Minibinder substitutions against a diguanylate cyclase

Hydrophobic side chains and backbone hydrogen-bonding groups lay side by side at this site, with charged residues around the rim. A binder had to cover the nonpolar surface while giving partners to the polar groups it shut off from water. The target was a diguanylate cyclase sequence from Candidatus Atribacteria bacterium HGW-Atribacteria-1, and the starting point was a 63-residue minibinder.

Target: MLYLDVDKFKEINDTYGHKEGDRVLKEVAHLFKSTLREIDIICRIGGDEFLLIFPESSLNDVPLIRERLSKNLEKLSQSLNKPYKISFSIGLSVYDPFNPQPVEKLIHLADQRMYEDKNKKDEKHRKE

Starting binder: MLKELFKYFVEDPGDEEEAKRRLKIAKEILREYFEELRKEVENGEINDDTKLIVAFIRLRKSQ

Backbone model:
Amino acid sequence: MLYLDVDKFKEINDTYGHKEGDRVLKEVAHLFKSTLREIDIICRIGGDEFLLIFPESSLNDVPLIRERLSKNLEKLSQSLNKPYKISFSIGLSVYDPFNPQPVEKLIHLADQRMYEDKNKKDEKHRKE
Amino acid sequence: MLKELFKYFVEDPGDEEEAKRRLKIAKEILREYFEELRKEVENGEINDDTKLIVAFIRLRKSQ
């Protein structure tokens, strides 16, 4: 599962209109669909947040998935030819069927890891 | 069928209530996968390396 959130897409809508922001996110969703396997699942669960599910994967797939998504998002951002770049924050959780966990914990961990990736940097910077 | 319906959720949910419904559907899909994987473990039909990856991605615009 991949969780996506774009905090700045409200600013795109305010500057370029709501339809432009939605078009960008739809293009991102199409990019994910063209990058993912047929069995992979993508769901937009917020204005700029995406949840992805990767069945039949391995731990070694995590860095490959991250690399491929980053490369394709960079290509999309360049093709838009806009004064902004698209980046992403990602939190991952892995379900091991030999050490099962509840669905709710798996989802919460992925969401928390997305925020923790940023918070580790914020904690070191002492912005509070 | 739930997996097919879930793929249709690439559009903006529009409000918090729809977003909650989509997350609920995602949880149900995951529960179905977890049950299938558990049965495969019990039957010895699964590779030790097989995992299911769940991820959240938040897109950010930067200049």

All structures and changes in binding came from computer prediction, with nothing measured at the bench. The modelled binder had two helices joined by a loop, then a second loop and a final strand that ran between strands of the target. Each design was made from, and compared with, the best one so far, called the template. Residues below are the binder's unless marked as the target's.

Design 1. R22->I and K61->R were predicted to be harmful. In the second helix, I22 still touched target C43 but could not replace the arginine's hydrogen bond to the backbone of target R44. Near the strand's end, R61 left target I12 and Y84 for target F9 and D48, and neighbouring R60 lost its backbone pairing with target S87. Either lost bond could have mattered.

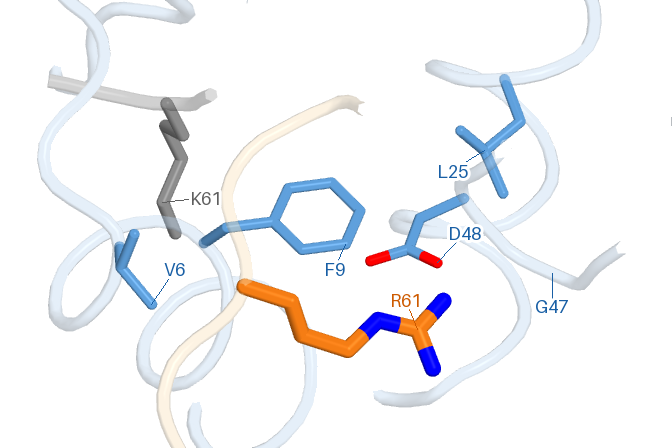
K61->R near target F9, L25 and D48, with the old binder laid onto the new pose, the old side chain gray, the new one orange and target residues blue. Dashes in these pictures mark polar contacts in a single prediction; the text counts only contacts that most of the models share.

Design 2. With F9->G, L37->E, D49->T and A55->L, predicted affinity fell. The pose shifted, and L55 in the strand lost the alanine's backbone pairing with target L52. G9 in the first loop no longer bonded to target R44, while E37 in the second helix only grazed target Y95 and P97, a poor setting for a charge. Loop position 49 made little contact before or after.

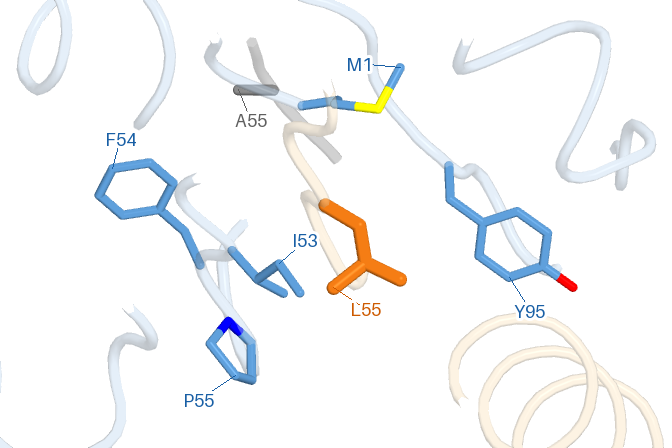
A55->L with target M1, I53, F54 and P55, the old binder laid onto the new pose.

Design 3. The combination of K7->F, F34->V, D48->Q and F56->P was predicted to be harmful. Proline has no backbone NH, and in mid-strand it lost the pairing with target G91, along with the phenylalanine's contacts with target L51 and I107. The smaller V34 in the second helix kept target Y95 but fell short of target V103 and L106. F7 in the first helix gave up a hydrogen bond to target E38, while loop residue Q48 reached target F98.

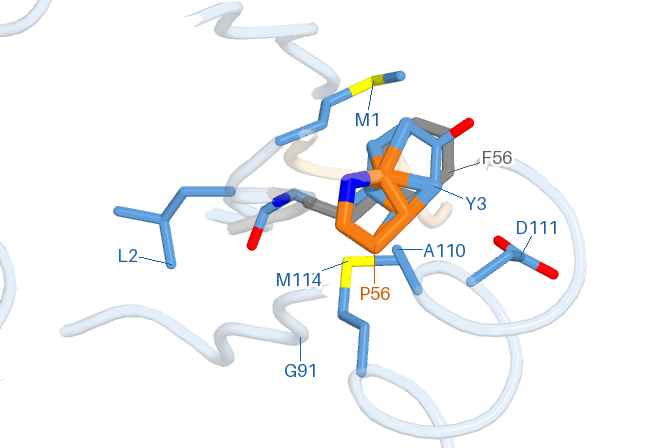
F56->P among target Y3, G91, A110 and D111.

Design 4. Predicted affinity fell sharply after E11->L, P13->I, L30->I and I57->V. In the strand, V57 remained paired with target F50 but withdrew from target F32, F88 and I90, possibly leaving a hydrophobic pocket underfilled. I30 in the second helix lost target I107. In the first loop, L11 met target K26 and I13 bonded through its backbone to target R44, but D12 between them lost its salt bridge to that arginine.

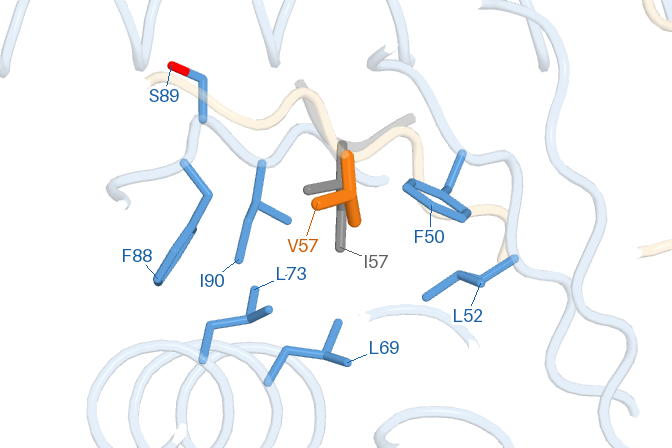
I57->V with target F50, L52, F88 and I90.

Design 5. K27->W, F34->H, L59->K and R60->W together were predicted to be very harmful. No reliable binding arrangement emerged, so the new contacts were unknown. L59 in the strand had been surrounded by hydrophobic target residues, including V28, F50 and F88, where a lysine would be costly to bury. That was one possible cause, alongside the changes at adjacent position 60 and at the helix contacts with target V103.

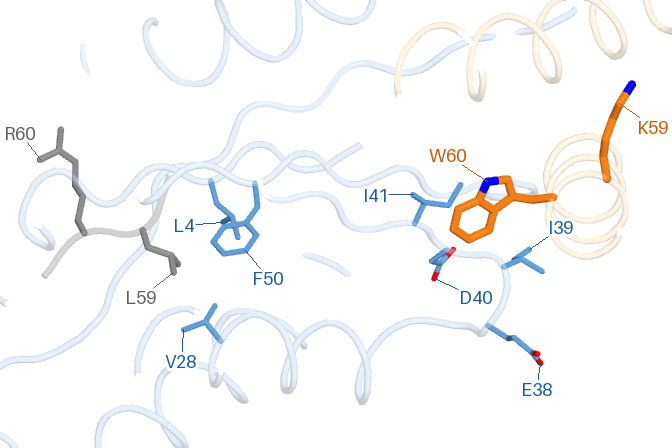
L59->K and R60->W laid onto the earlier design's pose, with target L4, V28, I41 and F50.

Design 6. D49->W and A55->L lowered predicted affinity. Loop residue W49 only brushed target S58, much as the aspartate had. L55 kept its backbone pairing with target L52 this time and lay against target F54, I90 and L92. With leucine now in two poorer designs, crowding at position 55 was a reasonable inference, although it was never tested alone.

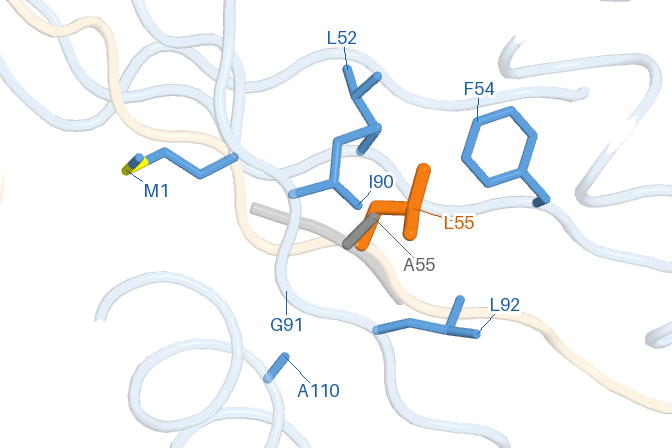
A55->L beside target L52, F54, I90 and L92.

Design 7. A55->S and L59->V, both in the strand, were predicted to be harmless, with no clear gain. The small S55 stayed against target L92 and hydrogen-bonded to the backbone of target G91. V59 kept hydrophobic contact with target V28 and F50 and paired with the backbone of target D48. The starting binder remained the template.

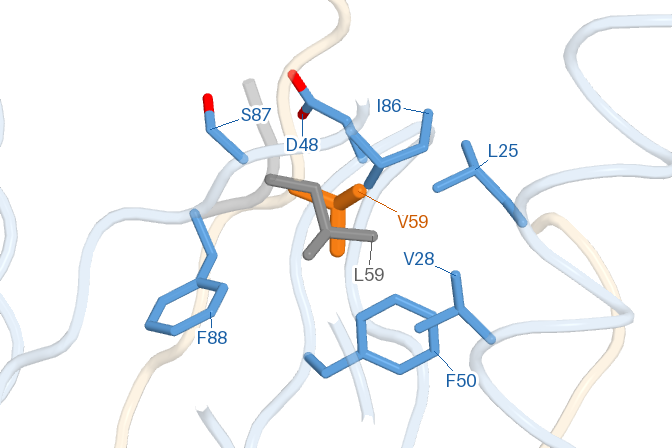
L59->V with target L25, V28, D48 and F50.

Design 8. Predicted affinity dropped with K7->V, K27->R, L59->E and R60->Q. E59 put a carboxylate against target I86 and F88 and lost the leucine's contacts with target V28 and F50, a likely penalty. Next along the strand, Q60 removed a like-charge pairing with target K118 and added hydrogen bonds, without rescuing the design. In the helices, R27 preserved the lysine's contacts and V7 lost the bond to target E38.

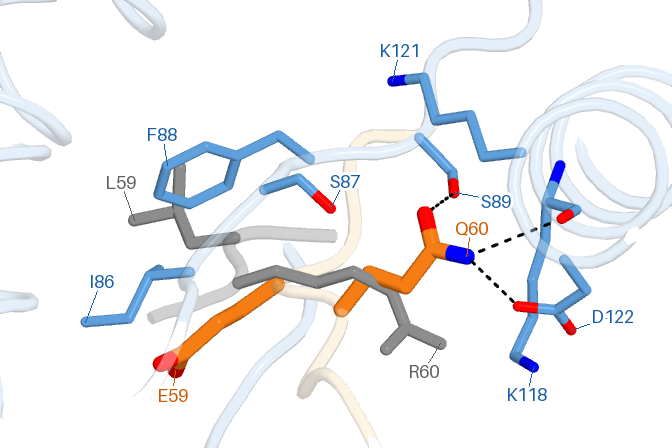
L59->E and R60->Q near target I86, F88, S89 and K118.

Design 9. K51->R and L59->V were predicted to be helpful, and this design became the template. Just before the strand, R51 kept the lysine's salt bridge to target D96 and its contacts with target S58, L59 and V94. V59, a side chain well suited to strands, rested against target F50 and F88. Valine had brought no gain alongside S55, which hinted at a role for arginine, but the contacts offered no clear explanation.

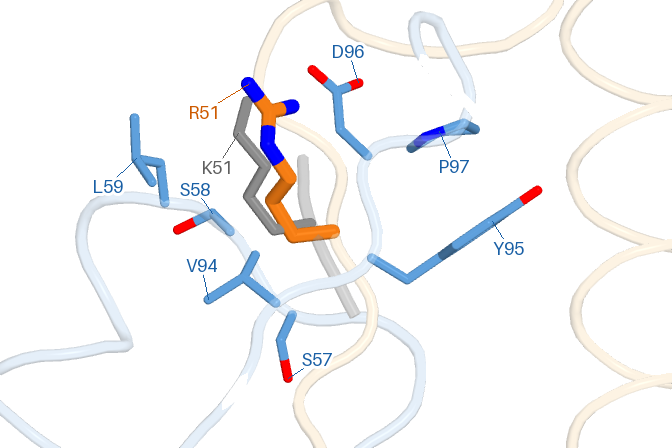
K51->R with target S58, L59, V94 and D96.

Design 10. F6->W, R22->H, R38->E and V59->E brought a steep fall in predicted affinity. E59 lost the valine's backbone bond to target D48 and its hold on target F50 and F88, again suggesting that charge did not suit this strand position. In the second helix, H22 lost the bond to target R44, although E38 gained one to target Y95. W6 in the first helix made no lasting contact.

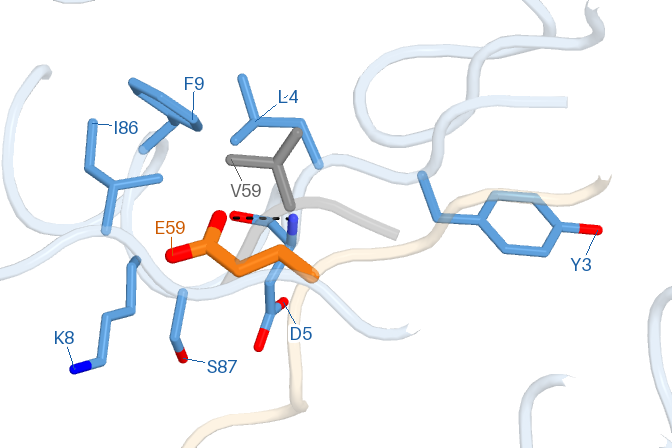
V59->E near target Y3, F9, I86 and S87.

Design 11. Predicted affinity rose with F56->L and S62->H, and both were carried into the template. L56 touched less of the target than phenylalanine had, but kept target L51, A110 and D111 and the backbone pairing with target G91. At the strand's end, H62 stayed paired with target K85 and added a hydrogen bond to target S87. The gain could have come from that bond, an easier fit at position 56, or both.

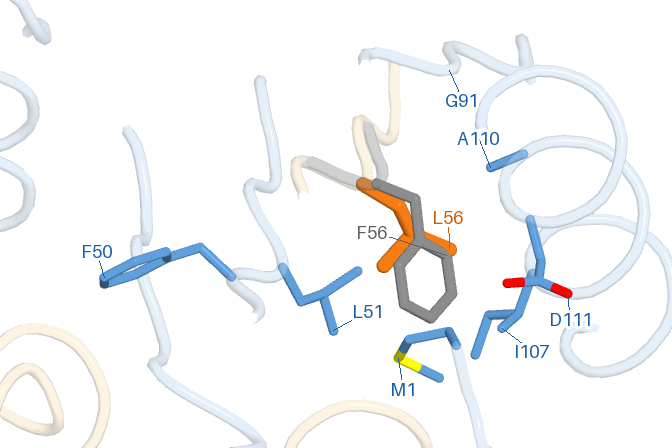
F56->L among target L51, G91, A110 and D111.

Design 12. The pair R51->D and R60->M was predicted to be strongly harmful. At the entry to the strand, D51 replaced the salt bridge to target D96 with a like charge and lost contact with target S58 and L59. Farther along, M60 kept its backbone pairing but gave up the salt bridge to target D122 that R60 made in this template. Both losses suggested that positive charges suited these acidic neighbours.

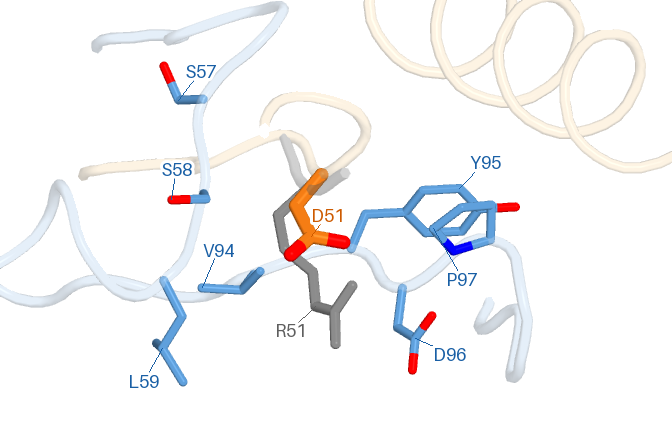
R51->D next to target S57, V94 and D96.

Design 13. After D12->V and A55->Y, predicted affinity fell a long way. Y55 reached target F54, V62 and I65 but lost the alanine's backbone pairing with target L52, as might be expected if a bulky ring pried the strands apart. In the first loop, V12 exchanged the salt bridge to target R44 for contact with target K26, and nearby F9 also lost its bond to target R44.

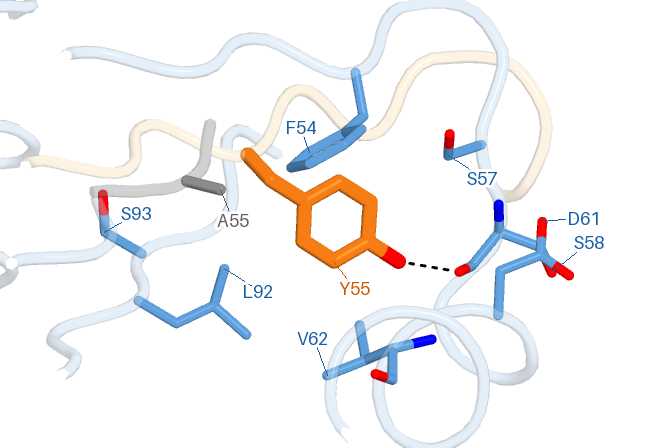
A55->Y with target F54, V62 and L92, the old binder laid onto the new pose.

Design 14. Y33->M and K61->M left predicted affinity about level and were not kept. In the second helix, M33 touched target I53 instead of target P55. Near the strand's end, M61 kept target Y84 and traded target I12 and I86 for target F9, G21 and V24. Each apparently exchanged one nonpolar contact surface for a comparable one.

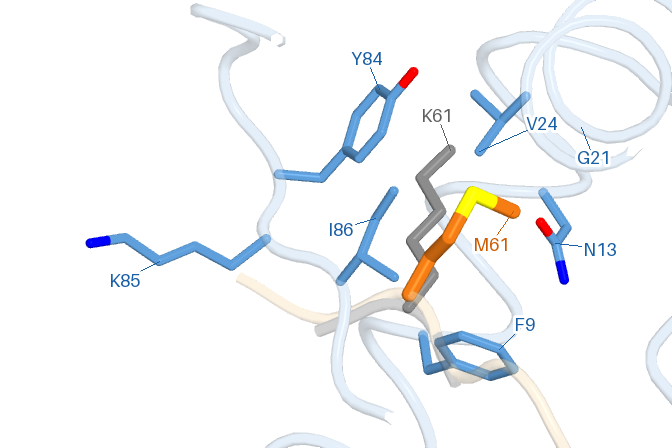
M61 from K61->M, with target F9, G21, V24 and Y84.

Design 15. F9->L and V54->I were predicted to be harmless, and the template stood. L9 in the first loop kept the contact with target C43 and the backbone bond to target R44, so neither needed an aromatic ring. I54 preserved the strand's pairing with target S93 but lost the valine's contact with target L106.

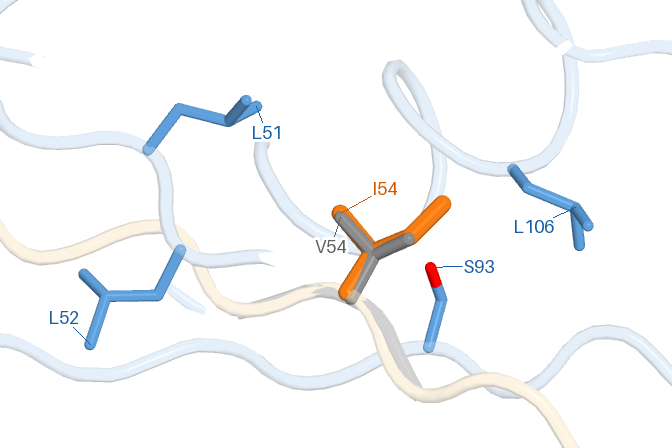
V54->I with target L51, L52, S93 and L106.

Design 16. D12->K, Y33->L, V54->I and A55->V made little difference to predicted affinity and were not adopted. In the strand, I54 and V55 kept their backbone pairings, and valine fitted against target F54 and L92. L33 in the second helix made only glancing contact. K12 in the first loop lost the salt bridge to target R44, which suggested that the bridge was dispensable and pointed to Y55 as the likelier problem in design 13.

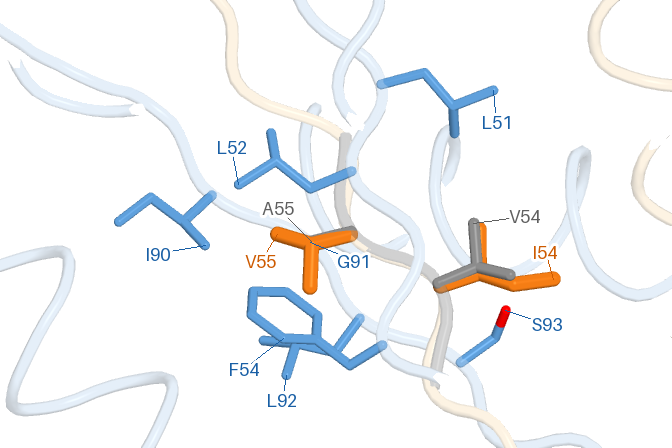
A55->V and V54->I among target L52, F54, L92 and S93.

Design 17. F6->L, V10->T, A19->S and V54->I raised predicted affinity, giving a new template. In the second helix, the hydroxyl of S19 bonded to the backbone of target I45, which alanine had only grazed. T10 in the first loop gained a backbone bond to target R44 as F9 lost its own. L6 kept target I41, and L2 and L5 added first-helix contacts. I54 moved from target L106 to target I107, but its two earlier neutral appearances suggested that the other substitutions contributed.

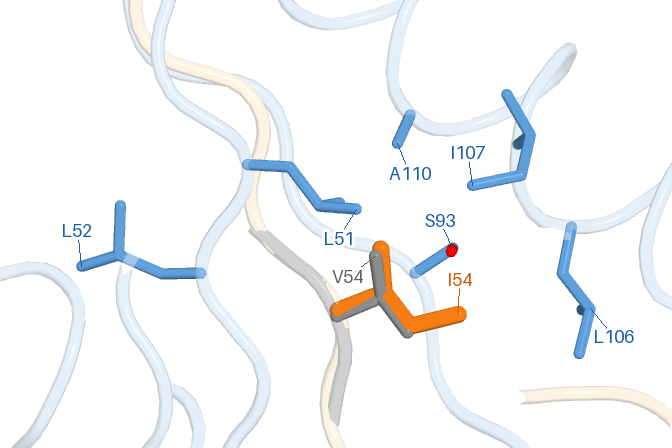
V54->I with target S93, L106, I107 and A110.

Design 18. D12->Y, L30->V, I53->L and L56->Y were predicted to do considerable harm. In the strand, Y56 added hydrogen bonds to target Y3 but left target L51, and L53 lost target D61 and L92. Loop residue Y12 gave up the bond to target H18 and the bridge to target R44. V30 kept its helix contacts with target I53 and V103, while L2 lost its hold on the target. No single cause stood out.

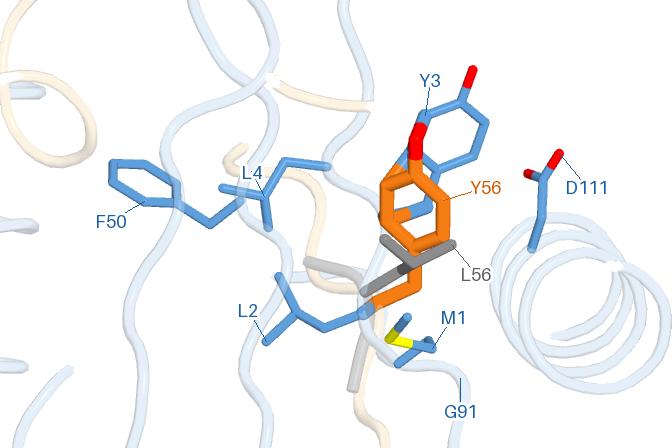
L56->Y near target Y3, F50, G91 and D111.

Design 19. Predicted affinity fell heavily with D12->S, R22->Q, L30->E and K61->L. The complex could not be modelled with confidence, leaving only the old contacts as clues. In the second helix, L30 had covered target I53 and V103, an unfavorable surface for glutamate, and R22 had bonded to target R44. Positions 12 and 61 had each accepted a substitution before, making the helix changes the stronger suspects.

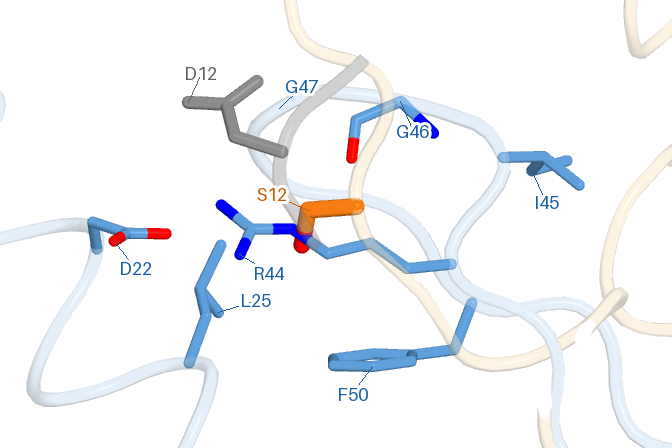
D12->S laid onto the earlier design's pose, with target D22, R44 and G46.

Design 17 was the best overall, with a confidently modelled interface and a predicted affinity far above that of the start. It carried F6->L, V10->T, A19->S, K51->R, V54->I, F56->L, L59->V and S62->H.

Final binder: MLKELLKYFTEDPGDEEESKRRLKIAKEILREYFEELRKEVENGEINDDTRLIIALIRVRKHQ

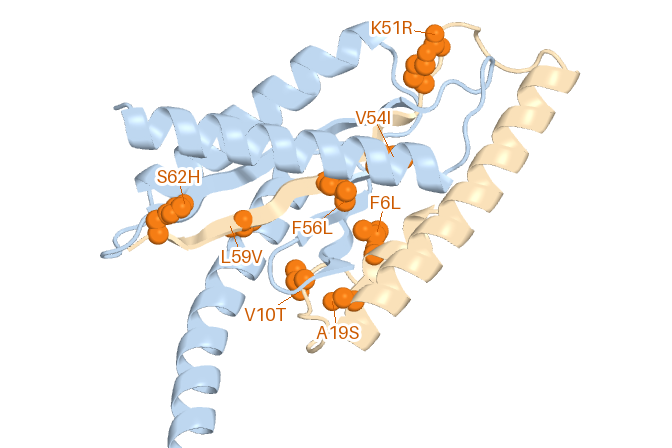
The whole final complex, with the target pale blue, the binder pale orange and side chains that differ from the start as orange spheres.

Since every design combined substitutions, the preferences at single positions remained inferences. The predictions favored an unbroken strand from positions 52 to 62, paired with target D48 to F54 on one side and target K85 to Y95 on the other. They favored aliphatic side chains along its middle: isoleucine at 53 and 57, valine or isoleucine at 54, something no larger than valine at 55, leucine at 56, and valine or leucine at 59. Around these, they favored arginines at 51 and 60 facing target D96 and D122, and histidine at 62 bonding to target S87.

In the second helix, the better-scoring predictions kept L30 and F34 over the hydrophobic patch around target V103, with S19 and R22 bonding to the backbone of target I45 and R44. Positions 9, 12, 33 and 61 each tolerated some change. The predictions argued against leucine or tyrosine at 55, proline or tyrosine at 56, an acid at 51, and a charge at hydrophobic positions 30 and 59.